# Replacements in a minibinder against ribosomal protein uS19

The target was small ribosomal subunit protein uS19.

Target sequence: MPRSIKKGPFVDNHLIKKVEKAVAGNDKRPIKTWSRRSMIVPEMVGLTIAVHNGRLHVPVYVTENMVGYKLGEFAATRTFRGHSGDRKAKGAEESKASE

Starting binder sequence: GLERKLEKAEREFRKLDKRFSDARLKKYEDIADRRYAENEEAYREAKGDRRRRRKILRRMAIAKEMKAQAKEVAEVKEEWREYIARLKRLIAAQ

Predicted structure:
Amino acid sequence: MPRSIKKGPFVDNHLIKKVEKAVAGNDKRPIKTWSRRSMIVPEMVGLTIAVHNGRLHVPVYVTENMVGYKLGEFAATRTFRGHSGDRKAKGAEESKASE
Amino acid sequence: GLERKLEKAEREFRKLDKRFSDARLKKYEDIADRRYAENEEAYREAKGDRRRRRKILRRMAIAKEMKAQAKEVAEVKEEWREYIARLKRLIAAQ
Repeated sequence: MPRSIKKGPFVDNHLIKKVEKAVAGNDKRPIKTWSRRSMIVPEMVGLTIAVHNGRLHVPVYVTENMVGYKLGEFAATRTFRGHSGDRKAKGAEESKASE
Repeated sequence: GLERKLEKAEREFRKLDKRFSDARLKKYEDIADRRYAENEEAYREAKGDRRRRRKILRRMAIAKEMKAQAKEVAEVKEEWREYIARLKRLIAAQ
């Protein structure tokens, strides 16, 4: 009996279905998702995926250089405005993603 | 029996093949290969720029992981094809 895949690229089924539908219909409207853990795959390149960061859907225009990364890496878990979260003085810390 | 094993194996392979079609894997590999080659050149050009080189190395590491992922999936798909073929031969020999 063949082995299971241990390290294959992961995309949630509900997300890949939306992506395939958008590509087939040439639909450029943003795709909303909560699937921060999904890997970016080639079918997504050129689409805008609005990834939920715990507060709002952050629009991410997917480029080829993003393939192989997770969607959540491009939708920060703090605030959409970024600047208040970027400052050293507030730093470091209570980002909840990836911990 | 052998027929039940074959039905289960074909079902598992169809799930795997739908999720990781050969065409999707090929595109994934092509992107990884191009990224690696471009970043090797960029690495040489970034001599003396430690921050830039660290980012380049991370991109190359991800490209290598993408290639390893695609290779693993392709190998597992071939193992399932061989297993299914063997079950079919055993059933035909009954």

All structures were predicted, and each effect on binding comes from computation rather than experiment.

## Round 1: Tyr28 to Lys and Ile62 to Leu

The starting binder served as the template, the best design so far. Its Tyr28, in helix 2, lay against the target's Pro9, Pro42 and Val67, and its Ile62, in helix 3, against Gly68 and Tyr69. Replacing both made binding far less likely, by the model. No reliable complex emerged. Lysine may suit that nonpolar patch poorly, but the two effects could not be separated.

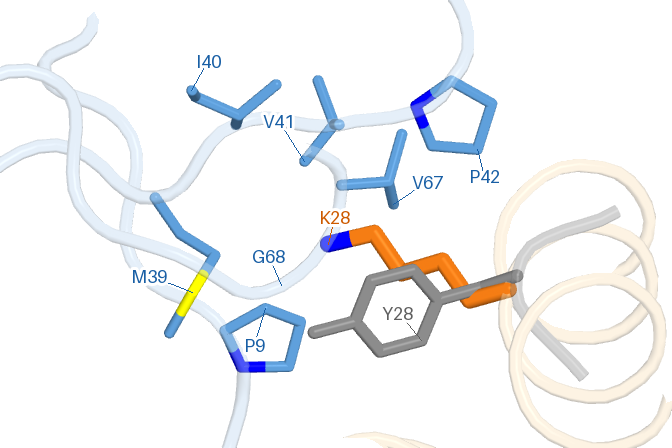
Tyr28 to Lys, overlaid on the template's pose near Pro9, Pro42 and Val67, with the old side chain gray, the new orange and target residues blue. Each close-up shows one of several predicted models, with close polar atoms joined by dashes; the description keeps to bonds found in a majority of the models.

## Round 2: Phe20 to Leu and Ile31 to Arg

Phe20, in a binder loop, touched the target's Ile5 and Pro9; Ile31, in helix 2, touched Pro42, Glu64 and Val67. The model rated this variant far less likely to bind and could not place it confidently. Either a lost ring or a charge in a largely nonpolar site could have been responsible.

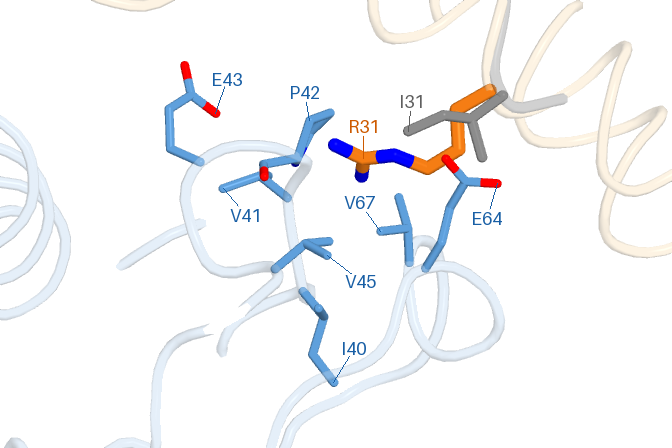
Ile31 to Arg, overlaid on the template's pose near Pro42, Glu64 and Val67.

## Round 3: Ala63 to Val

Ala63, in binder helix 3, had no lasting target contact. Valine lowered the predicted likelihood of binding. It found no steady partner either, and although binder Arg58 lost its salt bridge to the target's Glu73, the cause remained unclear.

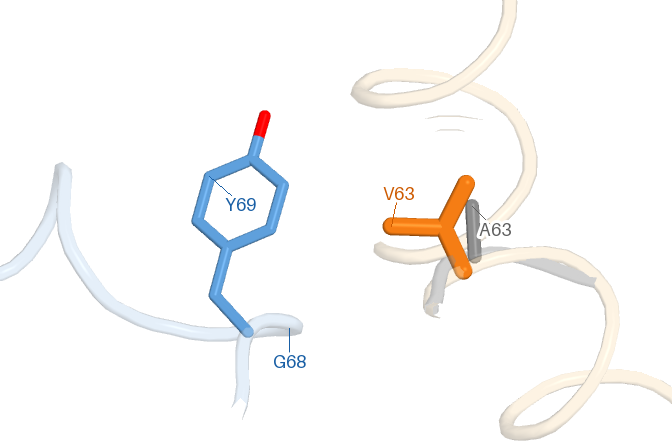
Ala63 to Val near the target's Gly68 and Tyr69.

## Round 4: Tyr28 to Ser and Arg59 to Met

Binder Tyr28 covered the target's Pro9, Pro42 and Val67, while Arg59 only grazed Tyr69. Binding became far less likely in the model, which found no dependable arrangement. Together with round 1, this suggested a need for the ring at 28, though Tyr28 was never replaced alone.

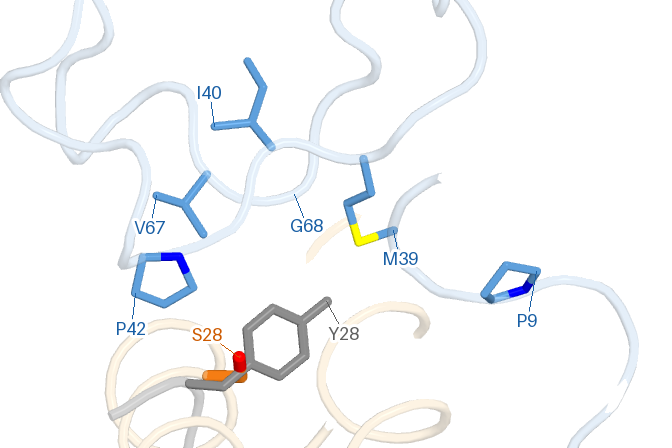
Tyr28 to Ser near the target's Pro9, Pro42 and Val67.

## Round 5: Phe20 to Tyr

The binder's Phe20 rested on the target's Ile5 and Pro9. With tyrosine, the design was about as likely to bind, by the model. The ring kept both partners, so its hydroxyl was apparently tolerated. The template was retained.

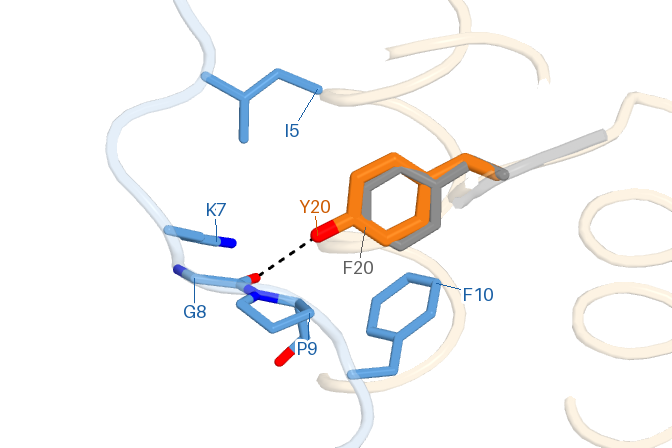
Phe20 to Tyr beside the target's Ile5 and Pro9.

## Round 6: Phe20 to Tyr and Ala61 to Lys

The same loop replacement, beside the target's Ile5 and Pro9, was paired with one at Ala61, a helix 3 residue without steady target contacts. The predicted chance of binding hardly moved. Tyr20 added a hydrogen bond to the Pro9 backbone, to no evident benefit, and Lys61 stayed unengaged.

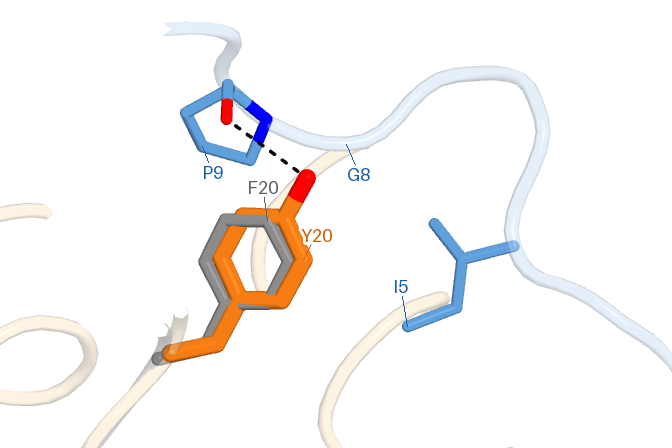
Phe20 to Tyr with the target's Ile5, Gly8 and Pro9.

## Round 7: Gln69 to Val

Gln69, in binder helix 3, leaned on the target's Pro9. The valine variant was less likely to bind, by the model. Val69 touched Phe10 instead, and binder Glu72 lost its salt bridge to Arg3. A short, branched side chain may have fitted this loop poorly.

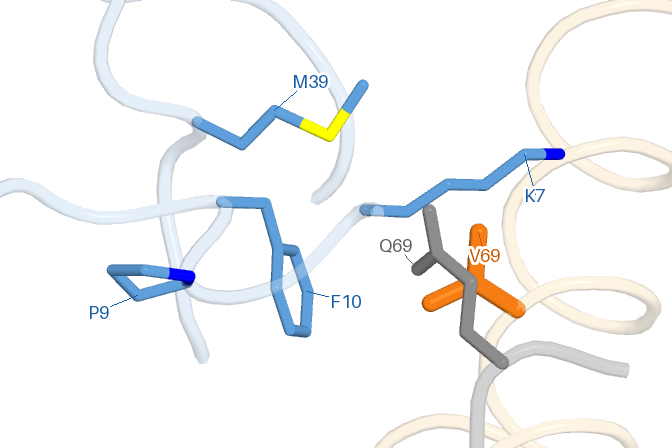
Gln69 to Val near the target's Pro9 and Phe10.

## Round 8: Arg35 to Ser and Arg59 to Gln

Arg35, in binder helix 2, hydrogen-bonded to the target backbone at Glu64 and Val67; Arg59 brushed Tyr69. The model judged binding less likely. The binder shifted, Gln59 settled against Tyr69, and Ser35 held nothing. Serine was probably too short to reach the backbone, although neither replacement was tested alone.

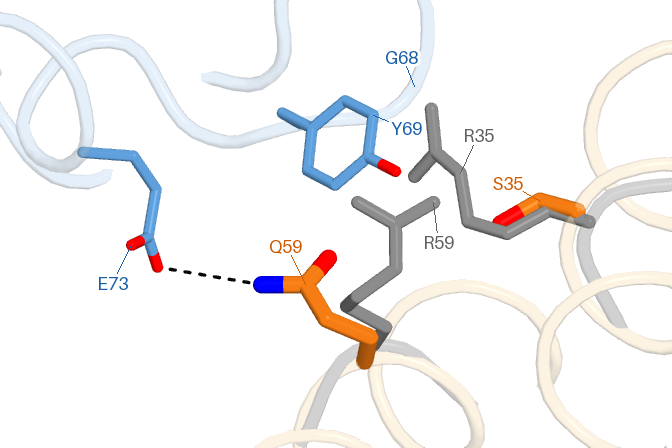
Arg35 to Ser and Arg59 to Gln, with the target's Gly68, Tyr69 and Glu73.

## Round 9: Arg24 to Tyr

Arg24, in binder helix 2, touched the target's Ile16 and formed salt bridges with Glu20 and Glu43. Tyrosine left the design less likely to bind, by the model. Its ring lay against Pro42 and Glu43, but this acidic patch apparently preferred a positive charge.

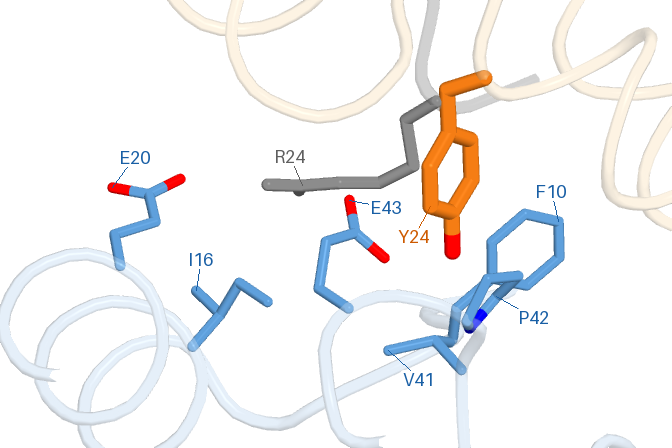
Arg24 to Tyr among the target's Glu20, Pro42 and Glu43.

## Round 10: Arg58 to His

Arg58, in binder helix 3, contacted the target's Tyr69 and paired with Glu73. Histidine made little difference to the modelled likelihood of binding. It scarcely reached Tyr69 and made no salt bridge, suggesting that the arginine's contacts were dispensable.

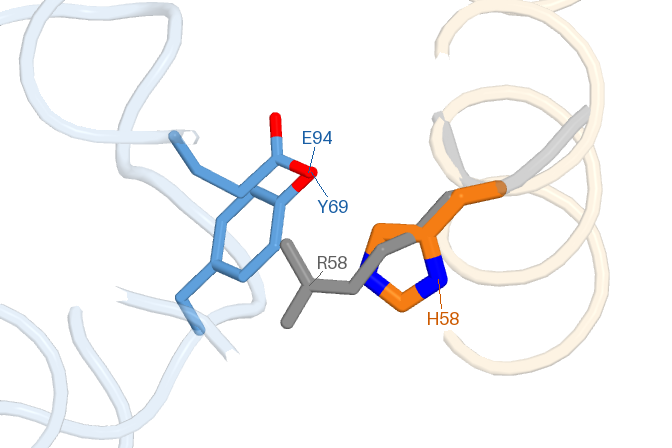
Arg58 to His near the target's Tyr69.

## Round 11: Glu72 to Tyr

Glu72, in binder helix 3, paired with the target's Arg3 and hydrogen-bonded to the backbone of Lys6 and Lys7. By the model, binding was about as likely afterward. Tyr72 lay on Ile5 and binder Trp80 gained a hydrogen bond to the Arg3 backbone, perhaps offsetting the losses. The template stood.

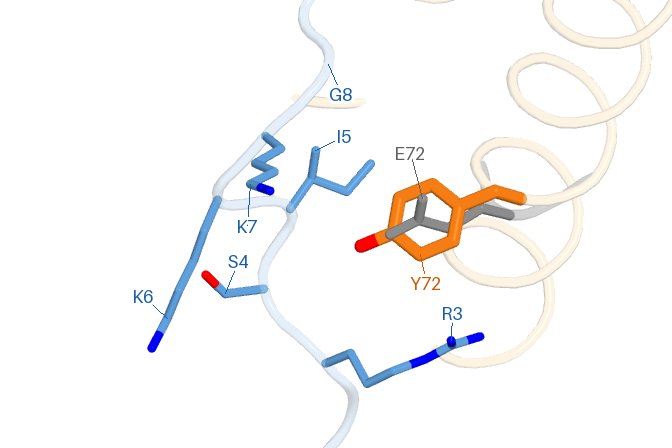
Glu72 to Tyr along the target's Arg3, Ile5, Lys6 and Lys7.

## Round 12: Gln69 to Asn

This replacement shortened the binder glutamine that touched the target's Pro9. The model found the variant less likely to bind. Asn69 still met Pro9 and added Gly8, so its contacts offered no explanation. Since valine also fell short, glutamine's length may have mattered.

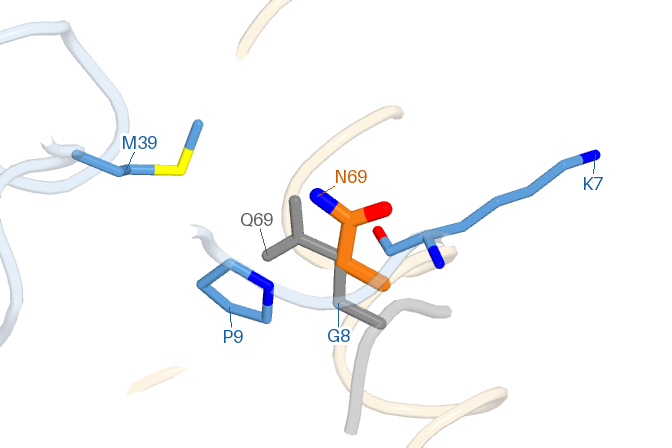
Gln69 to Asn beside the target's Gly8 and Pro9.

## Round 13: Phe20 to Tyr and Ile62 to Thr

Binder Phe20 contacted the target's Ile5 and Pro9, and Ile62 contacted Gly68 and Tyr69. This pair was more likely to bind, by the model, and became the template. Tyr20 extended to Gly8, while Thr62 touched Tyr69 and hydrogen-bonded to it. Because Tyr20 alone had been neutral, the gain probably required the small, polar threonine, by itself or in combination.

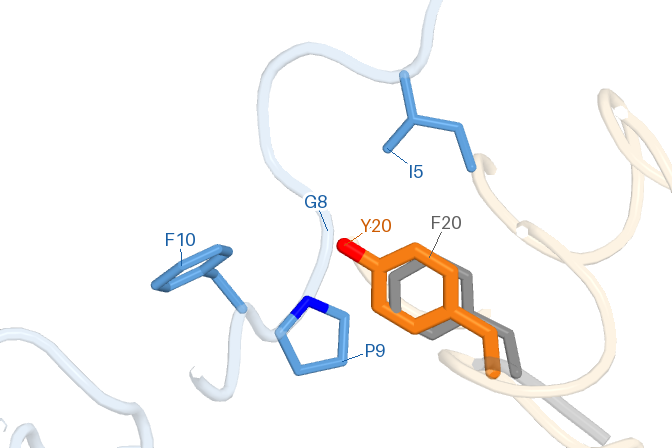
Phe20 to Tyr against the target's Ile5, Gly8 and Pro9.

## Round 14: Met66 to Phe

Met66, in binder helix 3, had lain against the target's Val67 and Gly68. Phenylalanine raised the predicted likelihood of binding and was carried forward. The binder shifted, and Phe66 nestled among Phe10, Met39, Val41 and Gly68, while binder Tyr20 and Tyr28 also reached Phe10. The broad ring probably filled this hydrophobic site better than the slender methionine.

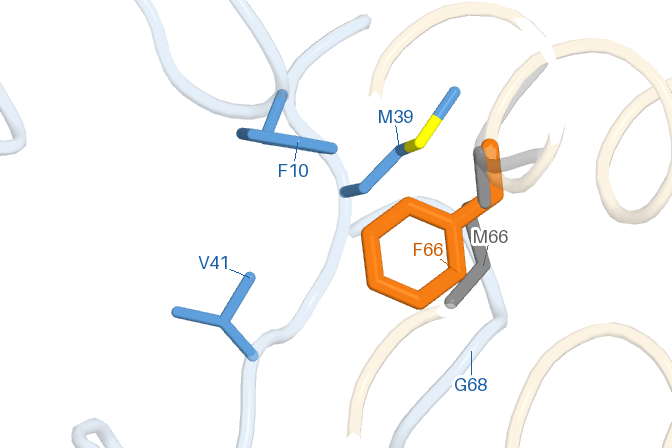
Met66 to Phe among the target's Phe10, Met39, Val41 and Gly68.

## Round 15: Ala63 to Val

Binder Ala63 still lacked a steady partner in the template carrying Tyr20, Thr62 and Phe66. Here valine made binding more likely, by the model, and joined the template. It touched the target's Tyr69, and binder Arg34 and Arg35 gained salt bridges to Glu64. The intervening replacements had probably brought Tyr69 within reach, which would explain the reversal from round 3.

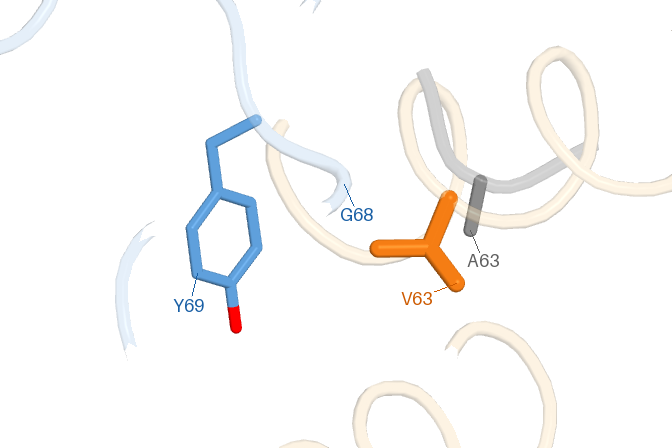
Ala63 to Val beside the target's Gly68 and Tyr69.

## Round 16: Glu75 to Arg

Glu75, in binder helix 3, formed a salt bridge with the target's Arg3. Reversing its charge left the predicted chance of binding essentially unchanged, and the template was kept. Arg75 sat near the like-charged Arg3; other binder glutamates nearby may have cushioned the repulsion.

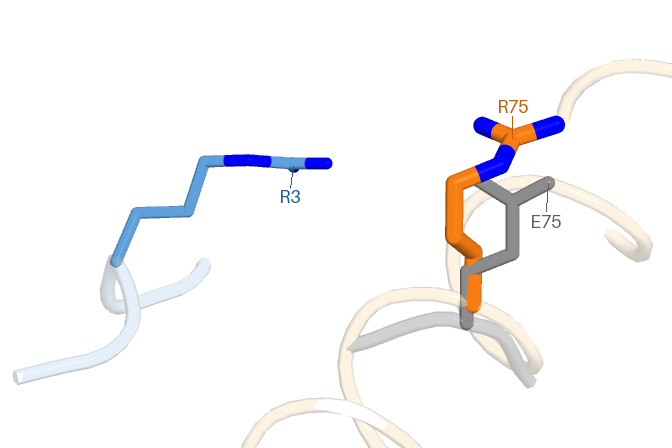
Glu75 to Arg next to the target's Arg3.

## Round 17: Ile31 to Val

Binder Ile31 spanned the target's Pro42 and Val67. One carbon smaller, the valine variant was far less likely to bind, by the model. Val31 kept Pro42 but lost Val67, and the binder shifted, parting its Tyr20 from Phe10. Isoleucine's extra reach apparently helped seat the helix.

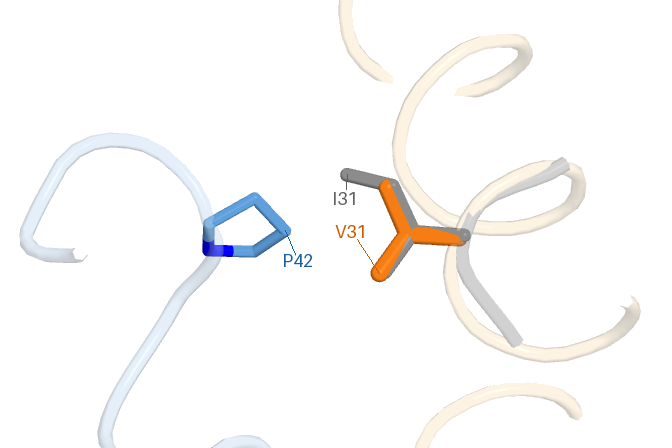
Ile31 to Val beside the target's Pro42.

## Round 18: Trp80 to Tyr

Trp80, in binder helix 3, rested on the target's Pro2 and hydrogen-bonded to the Arg3 backbone. The model rated tyrosine about equally likely to bind. It kept Pro2 without the hydrogen bond, so a ring seemed sufficient. Trp80 was retained.

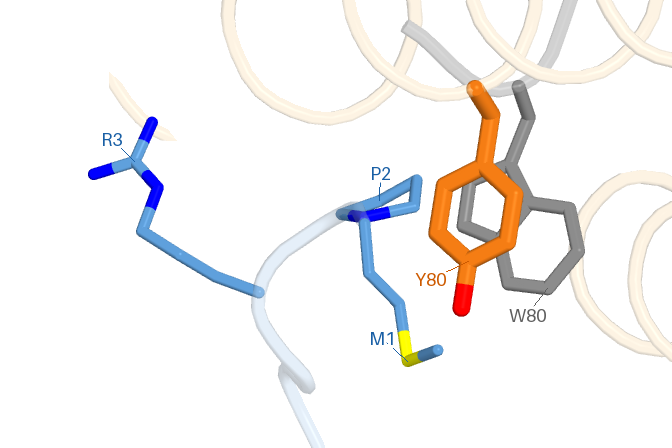
Trp80 to Tyr near the target's Met1, Pro2 and Arg3.

## What the predictions favor against uS19

The best design, from round 15, combined Phe20 to Tyr, Ile62 to Thr, Ala63 to Val and Met66 to Phe. Its interface was confidently predicted, and the model rated it far more likely to bind than the start.

Final binder sequence: GLERKLEKAEREFRKLDKRYSDARLKKYEDIADRRYAENEEAYREAKGDRRRRRKILRRMATVKEFKAQAKEVAEVKEEWREYIARLKRLIAAQ

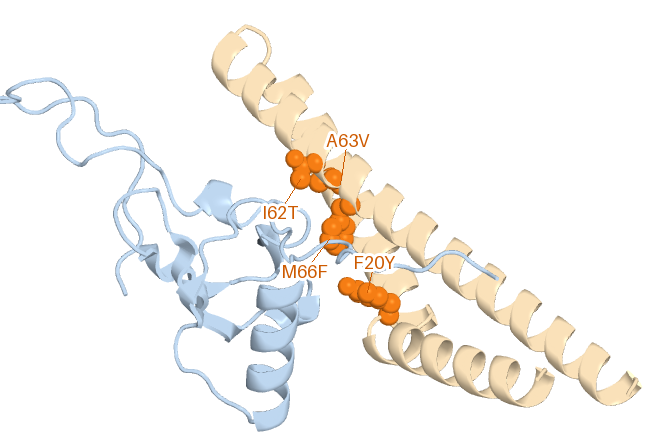
The final complex, with the target pale blue, the binder pale orange and the replaced side chains as orange spheres.

The predictions favored covering the target's hydrophobic Phe10, Met39, Val41, Pro42 and Val67 with phenylalanine at binder position 66, isoleucine at 31 and, on less direct evidence, aromatic rings at 20 and 28. Beside the target's Tyr69 they favored threonine at 62 and valine at 63, the latter only after the earlier replacements. Arginine suited 24, and probably 35, facing the target's Glu43 and Glu64, and glutamine suited 69.

Salt bridges from binder positions 58, 72 and 75 appeared individually expendable. The changes to avoid, by the model, were shortening Ile31 or Gln69, removing the charge at 24, and probably putting small or charged side chains against the hydrophobic patch.